# Fitting a minibinder to a fish mRNA capping enzyme

How does a helical protein grip a surface that mixes greasy side chains, charged groups and exposed backbone? Nonpolar patches need covering, yet any polar group buried along the way needs a partner to replace the water it loses. That is the problem posed by this site on an mRNA capping enzyme adenylation domain-containing protein from teleost fish.

Target sequence: MLINGKNEVHMIDRDNSVFHIANLEFPFRKDLRVHLANTLLDGEMIIDKVNGQPVPRYLIYDIIKFNGQPVGQCDFNIRLLCIEKEIISPRMEKMKTGQIDKTKEPFSVRNKPFFDIHAARKFRDSSKA

Starting binder, 92 residues: DDEFDASMRRFFRRYIREFAARQNDPALDDFLRSGAFGEFERRFLPFLLRFARAARRRGVSEEVIRSTVRFLLRVMLRSLLEELREARRARR

Modelled complex:
């Protein structure tokens, strides 16, 4: 996922197909009125089932660039903390205040839980989105 | 409105045909010709329409709406294709 500013969110598939994504916002932790830019995430799309209904989710498992800063060379634990603190938590704050309506988003955005080592290896090998 | 919904349904079907042609997988081709495709459409299309209508009301261009819907269709069809391949392996 490439985040280049407000209304400039793109999904990039393994075949280099690019999709412009509507209704997905990434507020900056230090000022929720500011949108992230020059941010590159690595993750995988899944289809979850909730009450028999399909729910698409983007599971973020790595971050390469954050707000113009190359972070891909940082320790993995630092990159995971960056995802939680800088990507997930600011969105959750706006959801709590009703400024982000998750029912209008194209898919949910979550960080990948890494207690499943086999699943983590599978995601690294199968998806570059 | 009915015309927007009809346009999105036509887009949905066109993309599925294009996706299937690129996969070149007989299990997917068989599924698309089956009655089970109607069940797949009934499961996913309401979500896609709700998203598309909400985006239109916010002033999102039709081009960007279609790009987002195209992405979601790709994800859903890949998930389906994996399920069909797993079912085929289990059948032996």
């Amino acid at each position: 996922m490439l985040i280049n500013g407000k209304n400039e969110v793109h999904m990039i598939d393994r075949d280099n197909s690019v999709f412009h994504i509507a209704n997905l916002e990434f507020p900056f932790r230090k000022d929720l009125r500011v949108h992230l830019a020059n941010t590159l995430l690595d993750g995988e799309m899944i289809i979850d089932k909730v009450n028999g209904q399909p729910v698409p989710r983007y599971l973020i498992y790595d971050i390469i660039k954050f707000n113009g800063q190359p972070v891909g060379q940082c320790d993995f634990n630092i990159r995971l903390l960056c995802i939680e603190k800088e990507i997930i938590s600011p969105r959750m704050e706006k959801m709590k205040t009703g400024q982000i309506d998750k029912t209008k988003e194209p898919f949910s955005v979550r960080n990948k839980p890494f207690f499943d080592i086999h699943a983590a290896r599978k995601f690294r090998d199968s998806s570059k989105a | 409105d009915d015309e927007f919904d009809a346009s999105m349904r036509r887009f949905f079907r066109r993309y599925i045909r294009e996706f299937a042609a690129r996969q070149n997988d007989p299990a997917l081709d068989d599924f698309l010709r089956s009655g089970a495709f109607g069940e797949f459409e009934r499961r996913f299309l309401p979500f896609l329409l709700r998203f598309a209508r909400a985006a239109r009301r916010r002033g999102v261009s039709e081009e960007v709406i279609r790009s987002t819907v195209r992405f979601l269709l790709r994800v859903m069809l890949r998930s389906l294709l994996e399920e069909l391949r797993e079912a085929r392996r289990a059948r032996r």

All structures and outcomes here are computed, and no experiment backs them. Each trial makes several binder edits to the working design, meaning the best one so far.

## Trial 1

Q: On binder helix 4, F71 packs against target M11, F19, I21, M45 and F107, L72 meets target P56 and P106, and R78 forms a salt bridge with target D13. With F71V, L72V and R78S, is the binder predicted to hold on more firmly?

A: No, less firmly, so the edits are dropped. V72 still meets both prolines, but V71 reaches only target F19 and I21, and S78 has no steady partner. An underfilled hydrophobic patch and a missing salt bridge may both contribute.

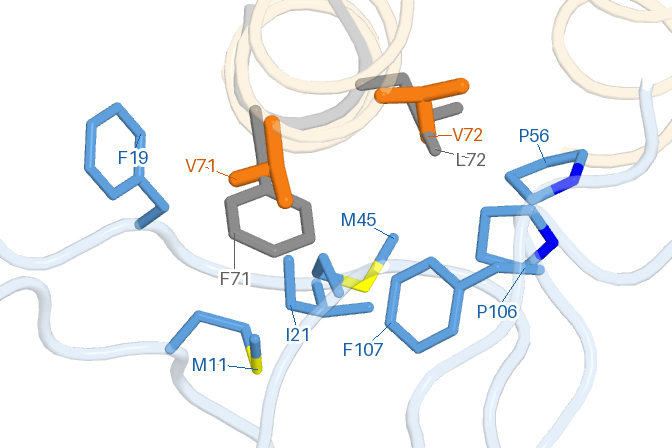
F71V and L72V near target M11, F19, I21, M45, P56, P106 and F107, with old side chains gray, new ones orange and target residues blue. Here and below, any dashes link polar atoms that lie close in one sampled model; the description keeps to bonds found in a majority of the models.

## Trial 2

Q: On binder helix 3, F47 touches target P56 and P106, F51 lies against target A22, N23, E105 and P106, and A55 grazes target N23. Should the F47Y, F51Y, A55L variant bind worse than the working design?

A: Yes, it is predicted to be far worse and is discarded. Y47 loses target P106, Y51 shifts toward target K104, and L55 takes over target A22 and N23. Neighboring contacts vanish too, including binder R58's salt bridge to target E25. The added bulk may crowd this face.

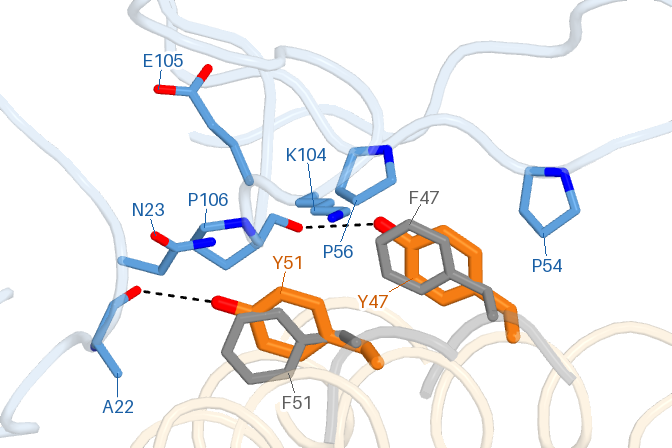
F47Y and F51Y beside target A22, N23, P54, P56 and K104 to P106.

## Trial 3

Q: On binder helix 4, S67 hydrogen-bonds to the backbone of target H20, T68 to that of target H20 and A22, and V75 touches target M45 and I47. Is predicted binding tighter or looser after S67K, T68L and V75I?

A: Far looser, and the edits are rejected. The variant cannot be placed reliably, so its contacts are unknown. Plausibly, small hydroxyl side chains suit this close approach to the target backbone better than lysine and leucine do.

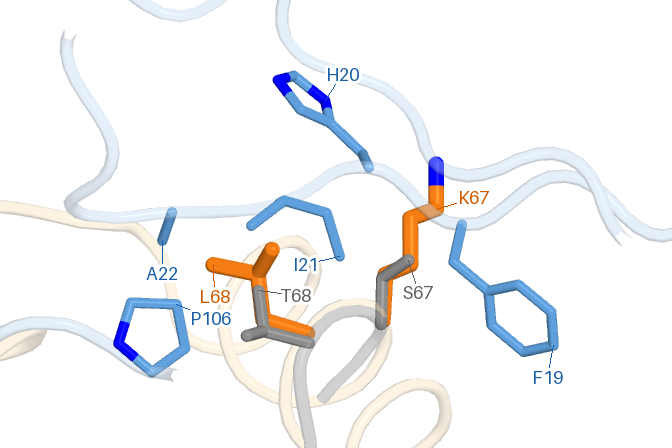
S67K and T68L, laid onto the earlier design's pose, beside target F19 to A22 and P106.

## Trial 4

Q: On binder helix 3, R43 sits near the like charge of target K49, and R57 has no steady contact. Binder V75 covers target M45 and I47. What is the predicted binding verdict on R43S, R57A and V75S?

A: Indifferent, so the working design stays. S43 touches target P54, A57 remains free, and S75 keeps only target M45. Relieved repulsion might offset lost packing, or neither may matter much.

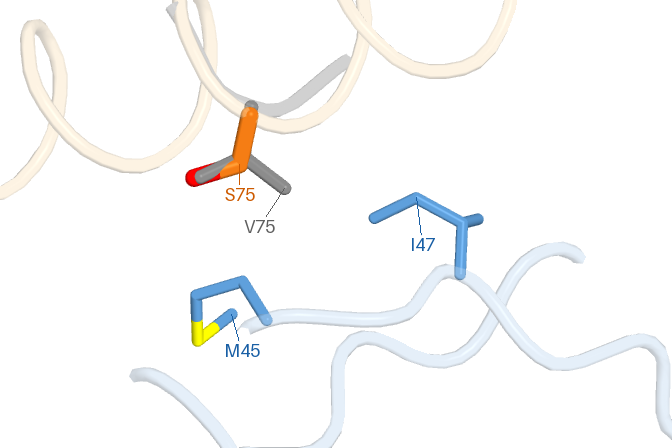
V75S beside target M45 and I47.

## Trial 5

Q: Binder F51 rests on target A22, N23, E105 and P106. On binder helix 4, R74 pairs with target D13 and D15, while S79 skims target I47. Briefly, what do F51N, R74H and S79L do to predicted binding?

A: They impair it greatly and are dropped. N51 touches target P106 and bonds to the backbone of target K104, H74 hydrogen-bonds to target D13, and L79 meets target I46 and I47. These gains probably cannot repay the lost ring and salt bridges.

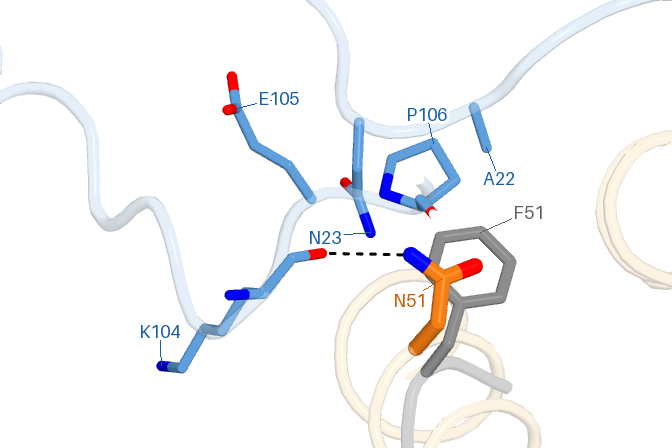
F51N among target A22, N23 and K104 to P106.

## Trial 6

Q: Binder D2, on helix 1, has no steady target contact. Binder R58 bonds to target N23 and E25, and V64, on helix 4, packs against target H20 and A22. Do D2P, R58A and V64A improve predicted binding, or are they a liability?

A: They improve it, and this becomes the working design. P2 and A58 make no steady contact, and A64 only brushes its former partners. The contacts do not explain the gain, though they suggest that the R58 salt bridge is dispensable.

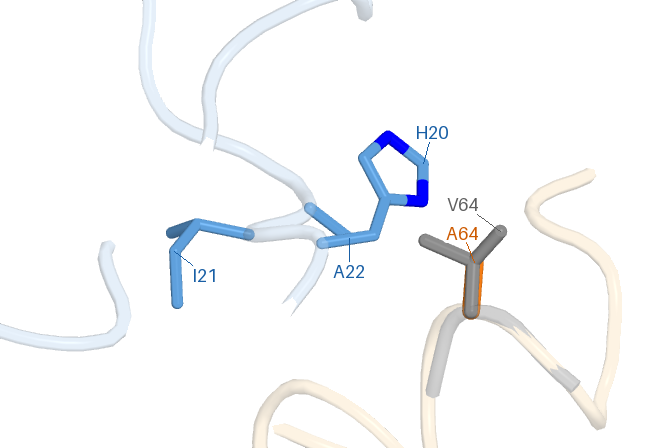
V64A beside target H20, I21 and A22.

## Trial 7

Q: Binder F51 still sits between target A22 and P106, with N23 and E105 alongside. On binder helix 4, E63 has no steady partner and S79 grazes target I47. Would F51Y, E63R and S79Q give a firmer predicted hold?

A: No, about as firm as before, so they are not kept. Y51 hydrogen-bonds to the backbone of target A22 while packing on target E105 and P106. Q79 rests against target I47, and R63 stays free. The new contacts look suitable but bring no clear net gain.

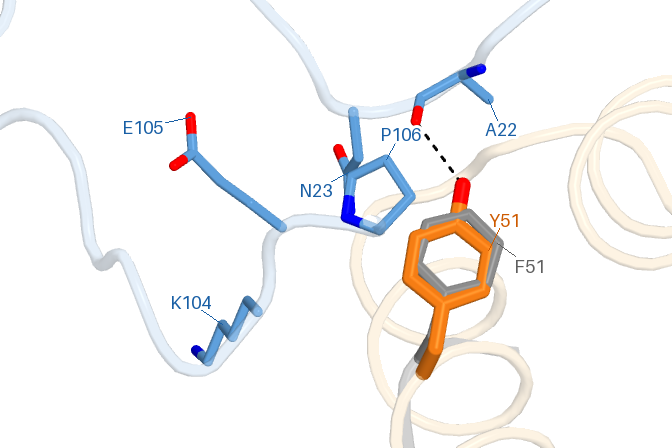
F51Y beside target A22, N23 and K104 to P106.

## Trial 8

Q: Along binder helix 3, R43 touches target P54 near K49, F47 covers target P56 and P106, and A54 meets target K104. Is the R43Y, F47L, A54F variant expected to bind worse than the working design?

A: No, about the same, and the working design stands. Y43 lies on target Q53 and P54, L47 keeps only target P56, and F54 stays on target K104. This stretch seems to tolerate different nonpolar shapes.

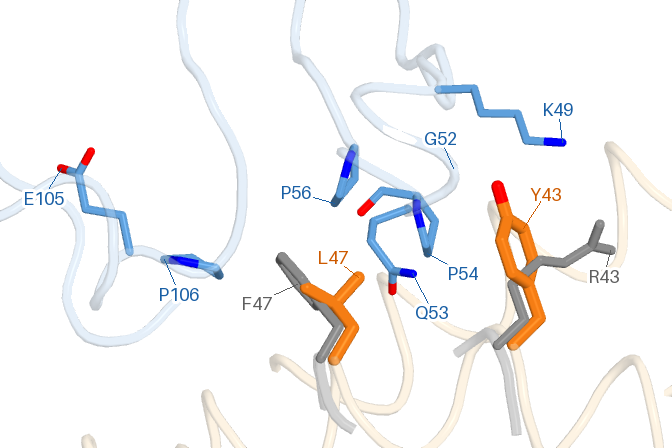
R43Y and F47L near target K49, G52 to P54, P56, E105 and P106.

## Trial 9

Q: Binder F71 fills the hydrophobic patch around target F19, binder R74 bridges target D13 and D15, and binder S79 skims target I47. Tighter or looser predicted binding after F71I, R74K and S79W?

A: Looser, so the edits are discarded. W79 gains packing on target I47 and P54, but I71 reaches only target M11 and F19. K74 pairs with target D13 alone, and binder R78 loses its salt bridge. Keeping hydrophobicity and charge may not suffice without the broad shapes of phenylalanine and arginine.

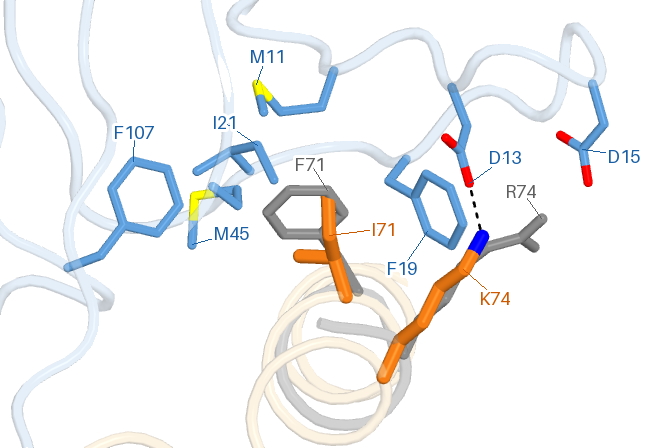
F71I and R74K near target M11, D13, D15, F19, I21, M45 and F107.

## Trial 10

Q: Binder F51 covers the target loops around A22 and P106, binder R74 pairs with target D13 and D15, and binder S79 lightly touches target I47. What is the computed verdict on F51R, R74N and S79G?

A: Strongly unfavorable, and none is kept. R51 turns to bond with the backbone of target T103 and E105, N74 retains only packing on target F19, and G79 loses contact. Binder T68 also loses its backbone-to-backbone bond with target H20, suggesting that the disturbance spreads beyond the edits.

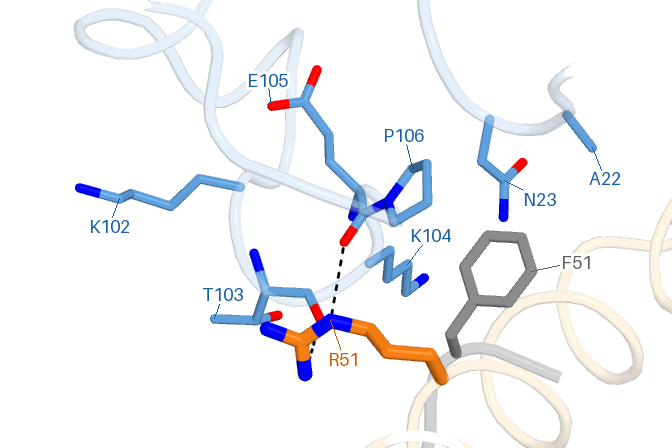
F51R near target A22, N23 and K102 to P106.

## Trial 11

Q: Binder R43 lies by target K49 and P54, binder F51 spans target A22, N23, E105 and P106, and binder V75 meets target M45 and I47. In brief, how do R43A, F51W and V75N affect predicted binding?

A: They impair it and are rejected. A43 keeps target P54. W51 touches target A22 and P106 and bonds to the backbone of target K104, which binder A54 no longer touches. N75 keeps only target M45. Since serine at 75 is tolerated in trial 4, the oversized ring is a reasonable suspect, though unproven.

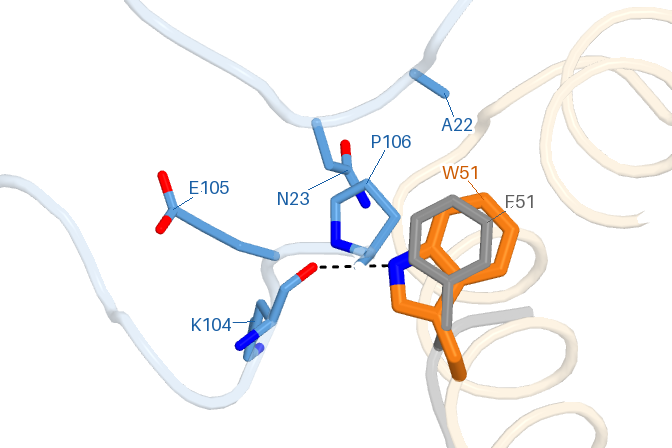
F51W among target A22, N23 and K104 to P106.

## Trial 12

Q: Binder F44, on helix 3, rests on target P54, while binder F51 covers the loops around target P106 and F71 the patch around target F19. Are F44M, F51I and F71H a predicted improvement or a liability?

A: A large liability, so they are dropped. No dependable binding arrangement emerges. Removing these phenylalanines together, and offering polar histidine to a greasy patch, plausibly leaves too little to anchor the binder.

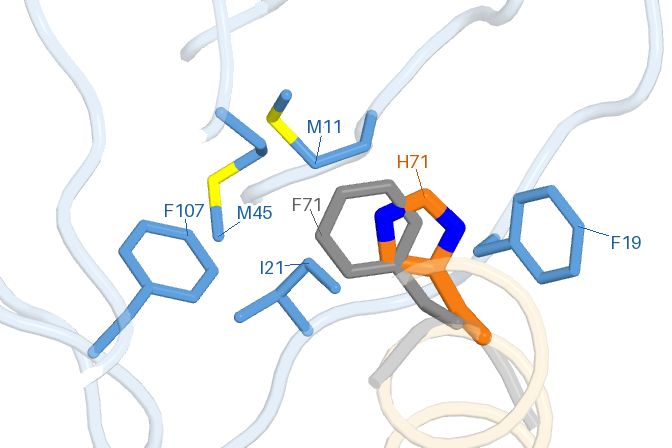
F71H, laid onto the earlier design's pose, near target M11, F19, I21, M45 and F107.

## Trial 13

Q: Binder F51 and L72 both touch target P106, with L72 also on target P56, and binder F71 occupies the patch around target F19. Would F51V, F71W and L72I make the modelled grip firmer?

A: No, far less firm, and the working design stays. W71 retains the old partners and adds target D13, but V51 and I72 touch only target P106. Their lost reach may be the cost, or tryptophan may fit poorly despite touching more.

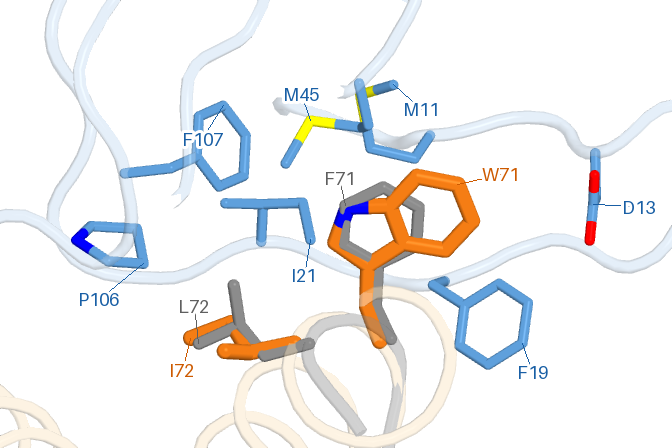
F71W and L72I near target M11, D13, F19, I21, M45, P106 and F107.

## Trial 14

Q: Binder I16, on helix 1, has no steady target contact. Binder F51 lies on target A22, N23, E105 and P106, and binder S79 brushes target I47. Should the I16V, F51Y, S79Q variant bind worse than the working design?

A: No, it is predicted to bind better and becomes the working design. Y51 bonds to the backbone of target A22 and packs on target E105 and P106, while Q79 meets target I47. Trial 7 has these same contacts, with E63R in place of I16V. Neither of those positions steadily touches the target, so contacts leave the difference unexplained.

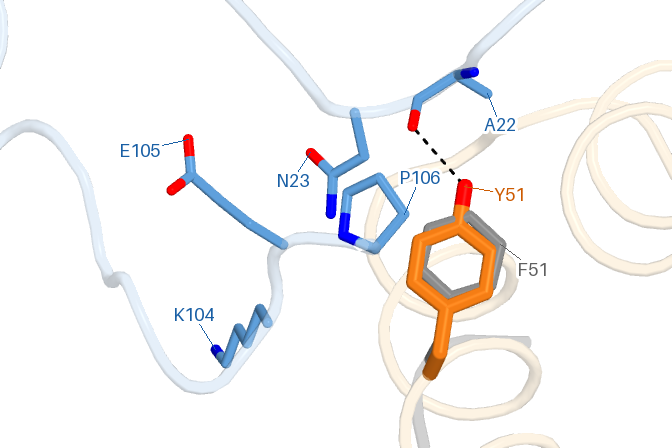
F51Y next to target A22, N23 and K104 to P106.

## Trial 15

Q: Binder F44 now touches target I47 and P54, binder F71 covers target M11, F19, I21, M45 and F107, and binder V75 meets target M45 and I47. Is modelled binding tighter or looser after F44A, F71M and V75I?

A: Much looser, so the edits are discarded. A44 only grazes target P54, M71 loses target M45, and I75 keeps valine's partners. Flexible methionine may replace a rigid ring poorly, with thinner packing at 44 adding to the loss.

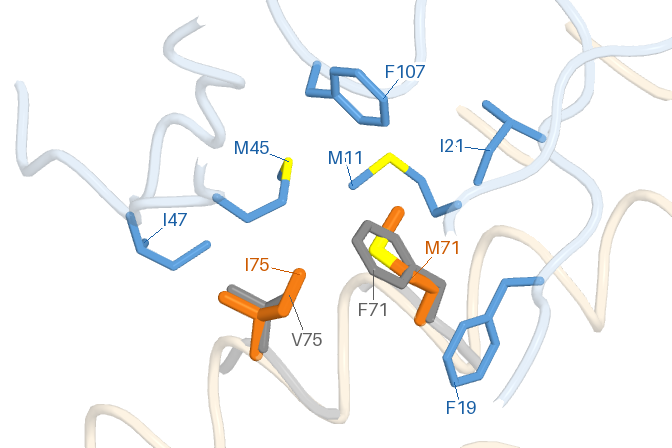
F71M and V75I near target M11, F19, I21, M45, I47 and F107.

## Trial 16

Q: Binder Q23, on helix 1, has no steady partner, binder R43 skims target P54, and binder F44 packs on target I47 and P54. What is the predicted verdict on Q23V, R43A and F44Q?

A: No real change, so they are not adopted. V23 stays free, A43 still skims target P54, and Q44 packs on it but loses target I47. Binder Q79 gains a hydrogen bond to the backbone of I47. Position 44 apparently can do without a ring.

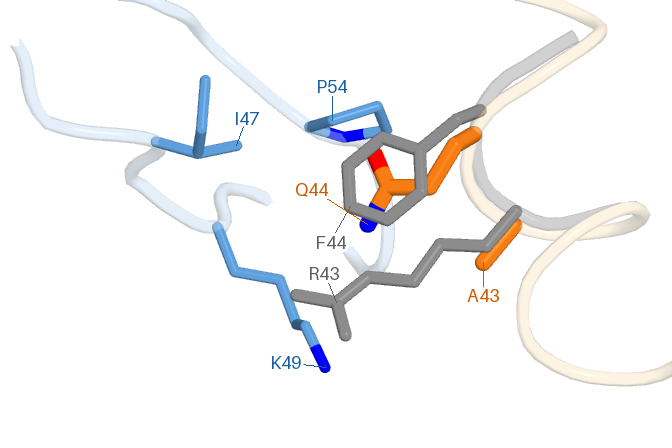
F44Q and R43A near target I47, K49 and P54.

## What this target wants

The best design comes from trial 14. It carries D2P, I16V, F51Y, R58A, V64A and S79Q, has a confidently modelled interface, and is predicted to bind better than the start.

Final sequence: DPEFDASMRRFFRRYVREFAARQNDPALDDFLRSGAFGEFERRFLPFLLRYARAARRAGVSEEAIRSTVRFLLRVMLRQLLEELREARRARR

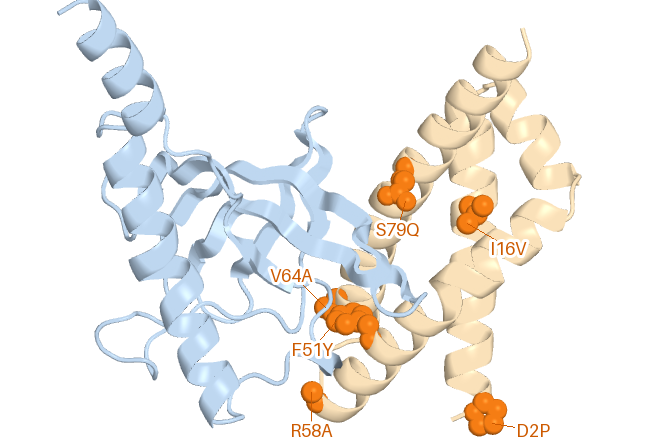
The final complex, with the target pale blue, the binder pale orange and side chains that differ from the start as orange spheres.

Because edits always come in groups, each preference is an inference. On binder helix 4, the predictions favor phenylalanine at 71 against target M11, F19, I21, M45 and F107, and leucine at 72 against target P56 and P106. They favor small hydroxyl residues at 67 and 68 along the target backbone at H20 and A22, and arginines at 74 and 78 facing the acidic patch of target D13 and D15. Valine at 75 and glutamine at 79 suit target I47, although serine is tolerated at both.

On binder helix 3, the predictions favor phenylalanine or tyrosine at 51, between target A22 and P106. Positions 43, 44, 47 and 54 look more forgiving, and alanine serves at 58 and nearby 64.

The predictions argue against replacing F71 or R74, putting other side chains at 51, enlarging 67 and 68, or adding bulk at 47, 51 and 55 together. New contacts elsewhere do not appear to compensate for disturbing these central positions.